Researcher: The target is a protein from sulfur-oxidizing symbionts containing a methylated-DNA-[protein]-cysteine S-methyltransferase DNA binding domain: MNYDLVVNTPVGKVGINLDGKQAFDVTLQPEANRAKTPAQHAWLKEWLDAYFEDASNWSVLPVSLSGTDYQQRVWNALRELGSGEVVTYGELAKTLGSGPRAIGQACRTNPCPLLVPCHRVVAANGRGGFHGHASGSWPQIKSWLLKHEGVEI

The starting design is a 68-residue minibinder: QSDEEEELYYYFMQNMYNKYAWMYDAIYWELLEEDDDDEDDEEALEEFERLMMEQMEATYRRYLARNQ

Predicted starting complex, target first:
Amino acid sequence: MNYDLVVNTPVGKVGINLDGKQAFDVTLQPEANRAKTPAQHAWLKEWLDAYFEDASNWSVLPVSLSGTDYQQRVWNALRELGSGEVVTYGELAKTLGSGPRAIGQACRTNPCPLLVPCHRVVAANGRGGFHGHASGSWPQIKSWLLKHEGVEI
Amino acid sequence: QSDEEEELYYYFMQNMYNKYAWMYDAIYWELLEEDDDDEDDEEALEEFERLMMEQMEATYRRYLARNQ
Repeated sequence: MNYDLVVNTPVGKVGINLDGKQAFDVTLQPEANRAKTPAQHAWLKEWLDAYFEDASNWSVLPVSLSGTDYQQRVWNALRELGSGEVVTYGELAKTLGSGPRAIGQACRTNPCPLLVPCHRVVAANGRGGFHGHASGSWPQIKSWLLKHEGVEI
Repeated sequence: QSDEEEELYYYFMQNMYNKYAWMYDAIYWELLEEDDDDEDDEEALEEFERLMMEQMEATYRRYLARNQ
């Protein structure tokens, strides 16, 4: 699959598709993609490099997300979370007048992980219930990002 | 061409499926500890698959239409 931008990062390659300057698809560790930074997307590589150098360099980037009205409500709430900030599924659910299961479904379908920071939504009991993982799996990436942002879980 | 479009669609959808499948298992296990262990996993999976497919179709159309 082809991406407009592919950047090497500490969590593996990050592939991004854009419409103008709005990201609409972010894939972590995309298969069979070489790193590439066309000049028109250099600004986004610079953002990624700055964030991975120091998590405090994180900022809200423009995205154009397709989804249901409910998914959009959840994803917009995620974009209010800054680096080092976390909420539980239950807390976010209360804020949105919803349930934690529905929050999880919206997080699972996030088209732009990292840029729409679903990794900042955590279980109330921390990491309970993990029974296995593979190298480069989402739990490993999520843990890395949270530790990078100074979050102890 | 129809055959080339169908092949691109197939490979796109496989790649997107792998993207979303990563997050499903991890978030499922995180949510298993919430106050609802009587969760209907089959119904939740069907809902996820429906939402994921809608997401993947919308992303495919954006992928084709970008940079017009």

How does it sit?

Modeller: Its first helix runs from target Met1, past Asp25, to Tyr89, Arg108 and Trp138. Its second lies against target Thr109, Phe24, Asp19 and Asp4. All structures and outcomes here are computed predictions, unchecked by experiment.

Researcher: Is proline in place of Met23 a gain, a loss or neutral for binding?

Modeller: A predicted loss. Methionine rests against target Arg108 and Trp138, while proline keeps only Trp138. Lacking a backbone hydrogen to donate, proline probably disturbs the helix. The start remains the baseline, which changes only when a candidate beats it.

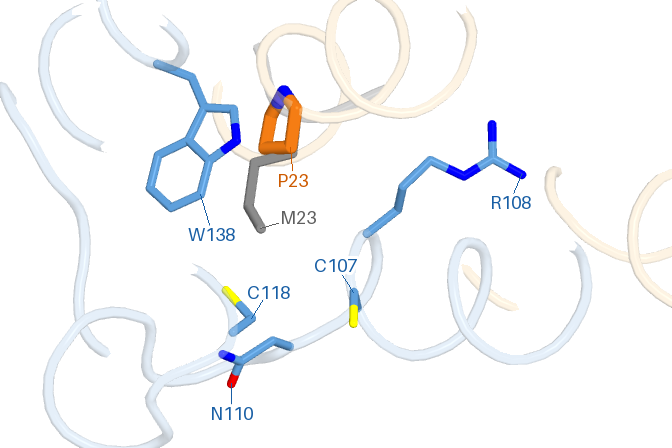
Proline (orange) in place of Met23 (gray), with target residues including Arg108 and Trp138 in blue. Each close-up shows one of several predicted models, with close polar atoms joined by dashes; only those that persist from model to model count as bonds in the text.

Researcher: True or false: leucine in place of Glu33 would cost some binding.

Modeller: False; predicted binding is retained. Either side chain only grazes target Asn125 and Gly129, so little seems at stake.

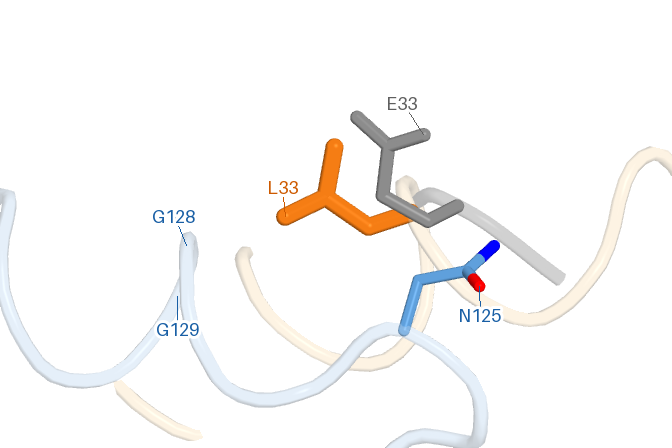
Leucine in place of Glu33, with target Asn125 and Gly129.

Researcher: Does lysine in place of Thr59 lose affinity?

Modeller: Yes, predicted affinity falls sharply. Threonine, on the second helix, nestles against target Phe24 and Asp25. Long, charged lysine may not fit, but this candidate cannot be placed reliably, so its contacts are unknown.

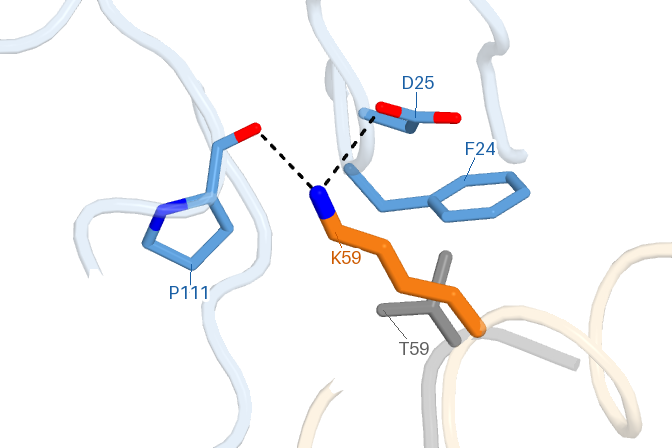
Lysine in place of Thr59, with target Phe24 and Asp25.

Researcher: How does lysine in place of Arg66 rank against the baseline?

Modeller: Level in predicted binding. Lysine keeps the salt bridge to target Asp4 and the contact with Phe24, trading a hydrogen bond to Asn17 for one to Leu18's backbone. The positive side chains appear interchangeable.

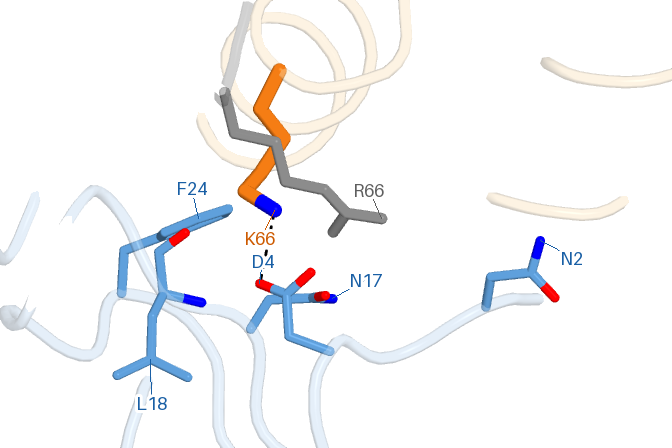
Lysine in place of Arg66, with target Asp4, Leu18 and Phe24.

Researcher: Gain, loss or neutral: glutamate in place of Ala26, isoleucine in place of Glu33 and glycine in place of Arg62?

Modeller: A large predicted loss, with no dependable placement. Ala26 sits against target Trp138 and Pro139, where glutamate may crowd. Glycine cannot reproduce Arg62's salt bridge to target Asp19 or its hydrogen bonding to Ser64. No single edit can be blamed.

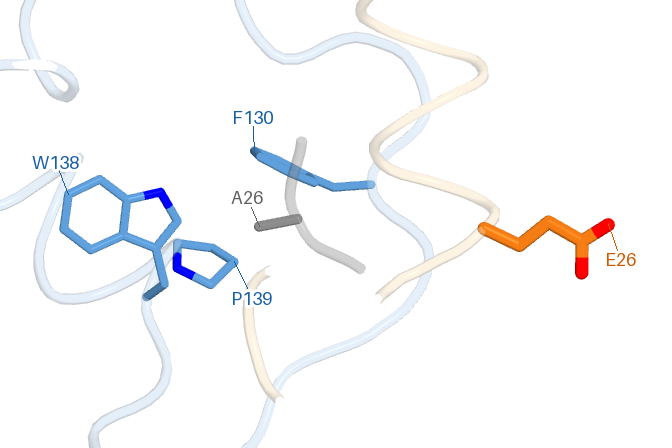
Glutamate in place of Ala26, overlaid on the baseline's pose, with target Trp138 and Pro139.

Researcher: True or false: valine in place of Arg66 would weaken binding.

Modeller: False; predicted binding improves, making this the baseline. Valine gives up the salt bridge to target Asp4 and touches Asp19, while binder Tyr63 gains contact with target Asn17 and Phe24. A compact side chain may let its neighbours settle closer.

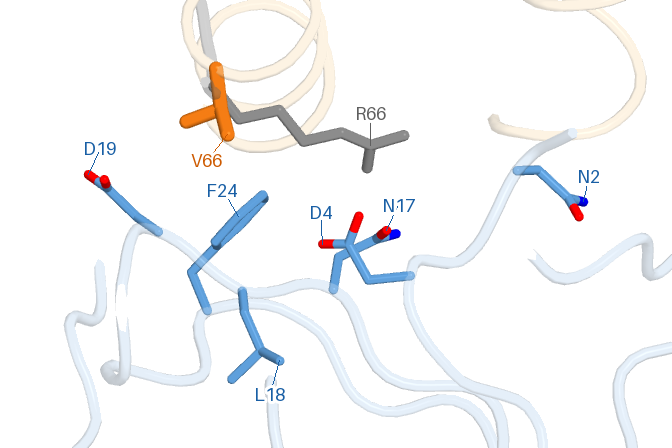
Valine in place of Arg66, with target Asp4, Asp19 and Phe24.

Researcher: Is affinity lost with serine in place of Lys19, phenylalanine in place of Tyr20 and aspartate in place of Glu39?

Modeller: Yes, modelled affinity drops. Serine loses lysine's salt bridge to target Asp25 and its hydrogen bonds to the Val26 and Pro111 backbones. Phenylalanine keeps target Thr109 but loses Pro111. In the binder's loop, the shorter aspartate no longer pairs with target Arg101. Any of these could contribute.

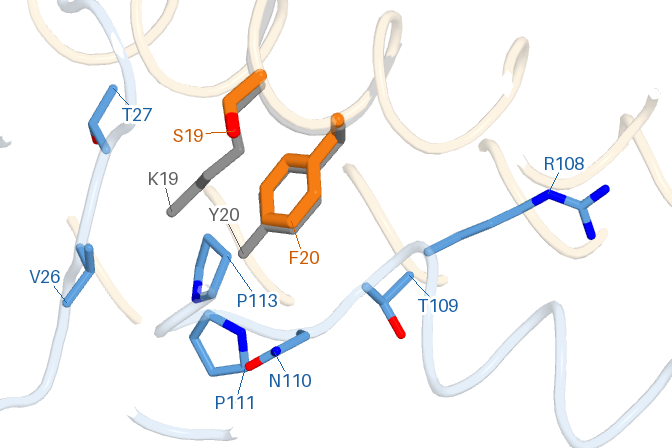
Serine in place of Lys19 and phenylalanine in place of Tyr20, with target Val26, Thr109 and Pro111.

Researcher: Where does methionine in place of Trp22 rank?

Modeller: Above the baseline in predicted binding, so it is carried forward. Contact shifts from target Gly136 and Ser137 to Ser137 and Trp138. A flexible nonpolar chain may follow this surface better than a broad ring.

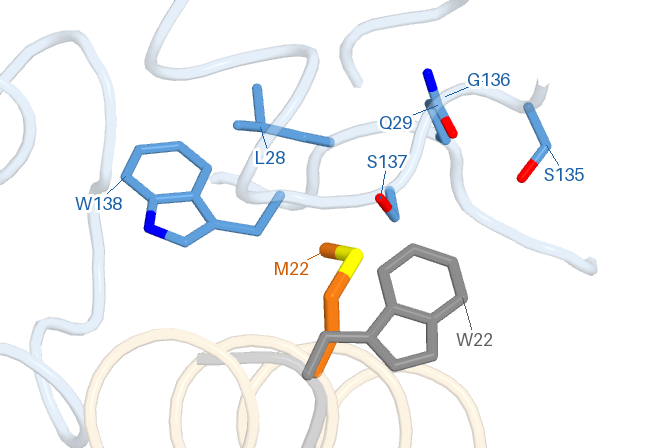
Methionine in place of Trp22, with target Gly136, Ser137 and Trp138.

Researcher: Gain, loss or neutral: asparagine in place of Thr59?

Modeller: A large predicted loss. Asparagine only brushes target Phe24 and Asp25, where threonine fits closely. Together with lysine's result, this suggests that threonine's compact, branched shape matters.

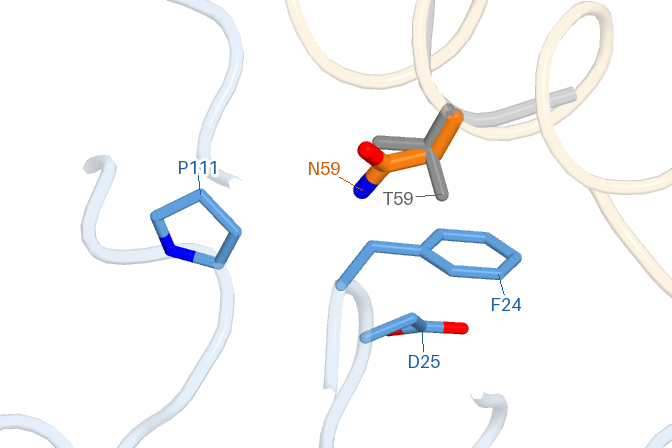
Asparagine in place of Thr59, with target Phe24, Asp25 and Pro111.

Researcher: True or false: alanine in place of Asn15 would cost binding.

Modeller: False; binding is expected to hold. Hydrogen bonds to target Tyr3 and Glu31's backbone disappear, perhaps offset by new contacts such as binder Phe12 against target Met1.

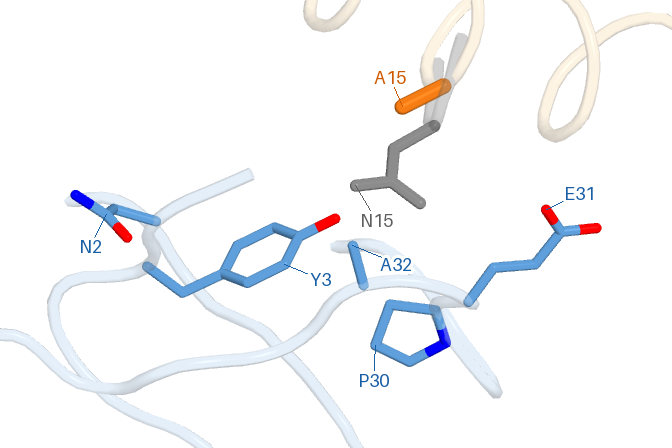
Alanine in place of Asn15, with target Tyr3 and Glu31.

Researcher: Does aspartate in place of Tyr11 lose affinity?

Modeller: No, computed affinity is preserved. Tyrosine merely skims target Asn2 and Ala32, and aspartate skims Met1, so the position looks peripheral.

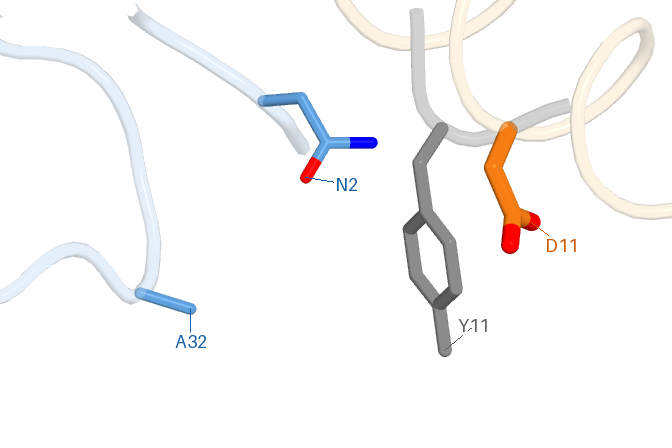
Aspartate in place of Tyr11, with target Asn2 and Ala32.

Researcher: How does glycine in place of Gln55 rank?

Modeller: Level with the baseline in modelled binding. The hydrogen bond to target Ser66's backbone goes, while binder Met23 picks up target Pro113 and Cys118, possibly compensating.

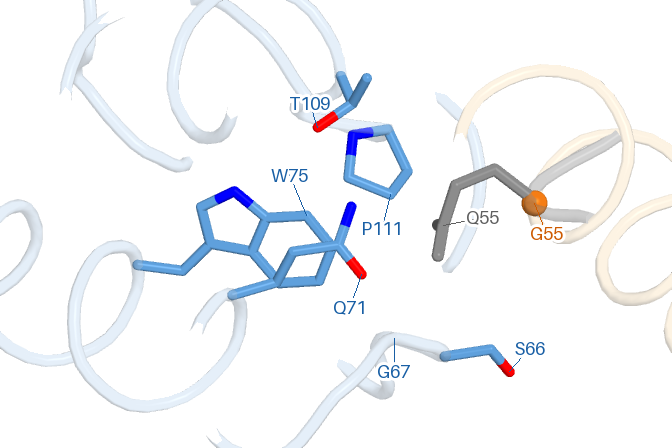
Glycine in place of Gln55, with target Ser66, Gln71 and Trp75.

Researcher: Gain, loss or neutral: leucine in place of Tyr63?

Modeller: A predicted loss. Tyrosine lies against target Asn17 and Phe24 and hydrogen-bonds to Met1's backbone. Leucine hardly reaches this patch, suggesting that the ring, its hydroxyl or both are useful.

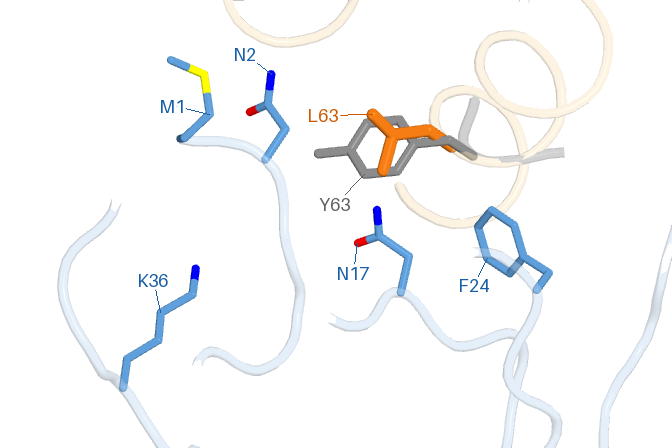
Leucine in place of Tyr63, with target Met1, Asn17 and Phe24.

Researcher: True or false: glutamine in place of Met23 would weaken binding.

Modeller: False; predicted binding is retained. Glutamine stays against target Arg108, exchanging contact with Trp138 for hydrogen bonds to the Arg108 and Asn110 backbones. Unlike proline, it suits a helix, which may explain the difference.

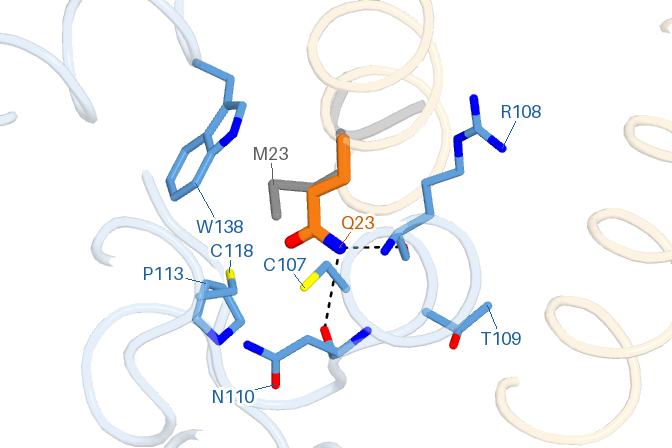
Glutamine in place of Met23, with target Arg108, Asn110 and Trp138.

Researcher: Does arginine in place of Glu33 lose affinity?

Modeller: No, predicted affinity holds. In this baseline, glutamate hydrogen-bonds to target Asn125 and Gly129's backbone. Arginine loses Gly129 but touches Asn125 and bonds to it through its own backbone, so charge seems unimportant here.

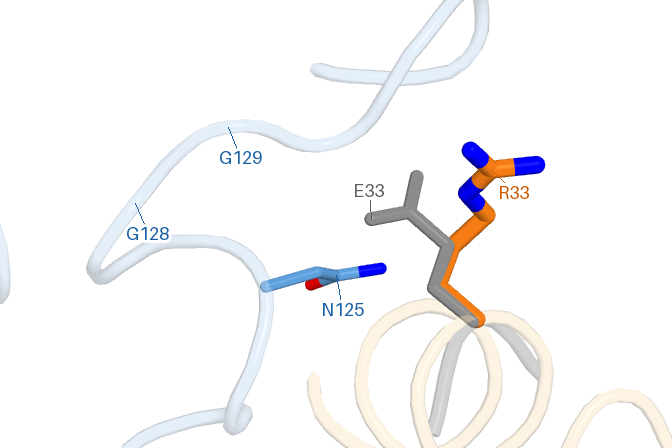
Arginine in place of Glu33, with target Asn125 and Gly129.

Researcher: Where does aspartate in place of Gln55 rank?

Modeller: Far below the baseline in predicted binding. It loses the bond to target Ser66 and only grazes Pro111, while binder Glu39 parts from target Arg101. Glycine loses the Ser66 bond harmlessly, so the trouble may be an unpartnered negative charge.

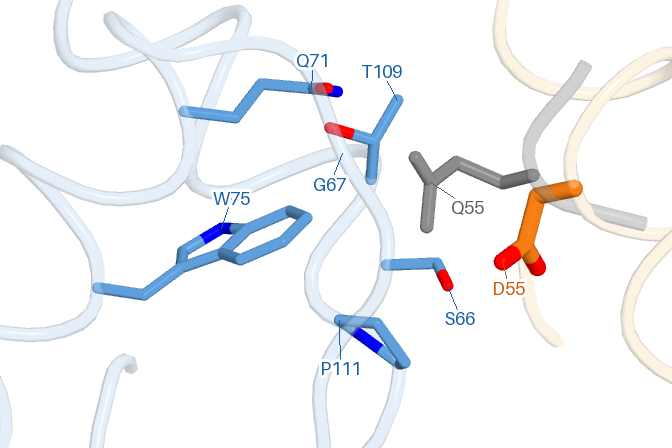
Aspartate in place of Gln55, with target Ser66 and Pro111.

Researcher: Gain, loss or neutral: aspartate in place of Tyr11, glutamate in place of Ala44 and arginine in place of Asn67?

Modeller: A predicted gain, and all three enter the baseline. Glu44 keeps its backbone bond to target Gln105 and adds salt bridges to Arg101 and Arg108. Arg67 trades a hydrogen bond to target Lys36 for one to Asn17, plus a salt bridge to Asp4. Asp11 makes no lasting contact and is neutral alone, so the new charge pairs probably help, though their effects cannot be separated.

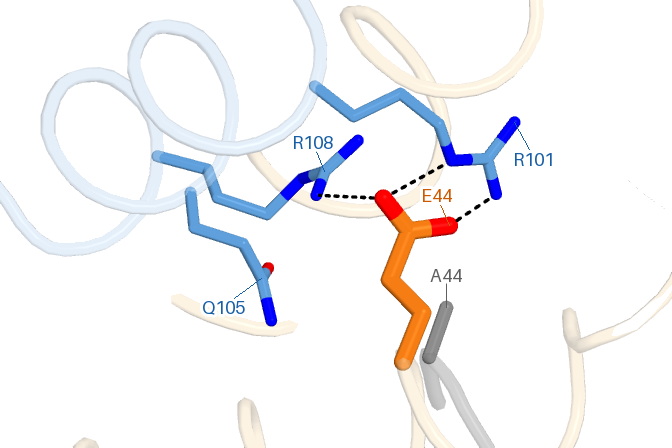
Glutamate in place of Ala44, with target Arg101, Gln105 and Arg108.

Researcher: True or false: tyrosine in place of Ile27 would cost binding.

Modeller: True, predicted binding falls. Isoleucine fits among target Tyr89, Gly104, Cys107 and Arg108. Tyrosine adds Trp138 and a hydrogen bond to Cys118's backbone but loses Gly104, and binder Leu31 slips off target Pro100. The larger ring may disrupt a close fit.

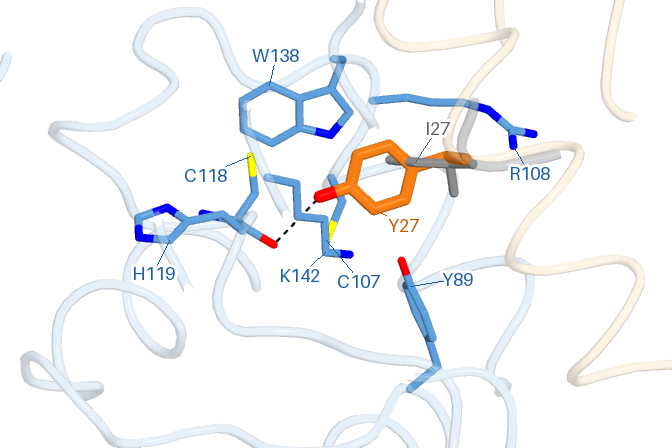
Tyrosine in place of Ile27, with target Tyr89, Cys118 and Trp138.

Researcher: Which design is best overall?

Modeller: The one carrying Asp11, Met22, Glu44, Val66 and Arg67, which has a confidently modelled interface and is predicted to bind far better than the start: QSDEEEELYYDFMQNMYNKYAMMYDAIYWELLEEDDDDEDDEEELEEFERLMMEQMEATYRRYLAVRQ

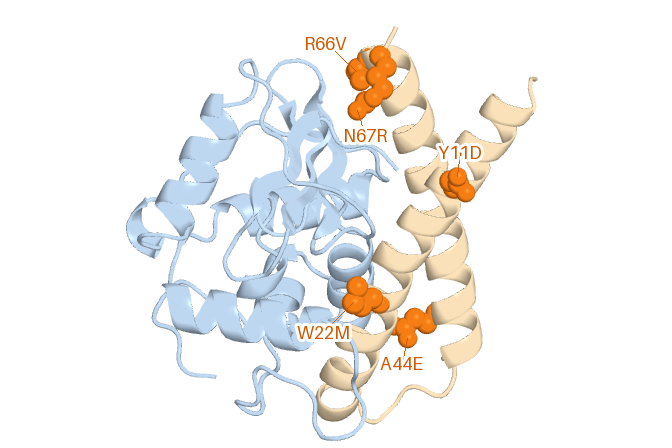
The final complex, with the target pale blue, the binder pale orange and side chains that differ from the start as orange spheres.

Researcher: What does this target want from a binder?

Modeller: The predictions favor close fit on both helices: branched, nonpolar Ile27 beside target Tyr89, flexible Met22 by target Ser137, and compact Thr59, aromatic Tyr63 and small Val66 around target Phe24 and Asn17.

They also favor matched charges, with binder Lys19, Arg62 and Arg67 facing target Asp25, Asp19 and Asp4, and binder Glu44 facing target Arg101 and Arg108, though that evidence comes from combined edits. Binder Glu30 pairs with target Lys142 but is never varied.

Binder positions 11, 15 and 33 tolerate the single edits tried. The predictions argue against proline at 23, tyrosine at 27 and leucine at 63, and strongly against aspartate at 55 and lysine or asparagine at 59.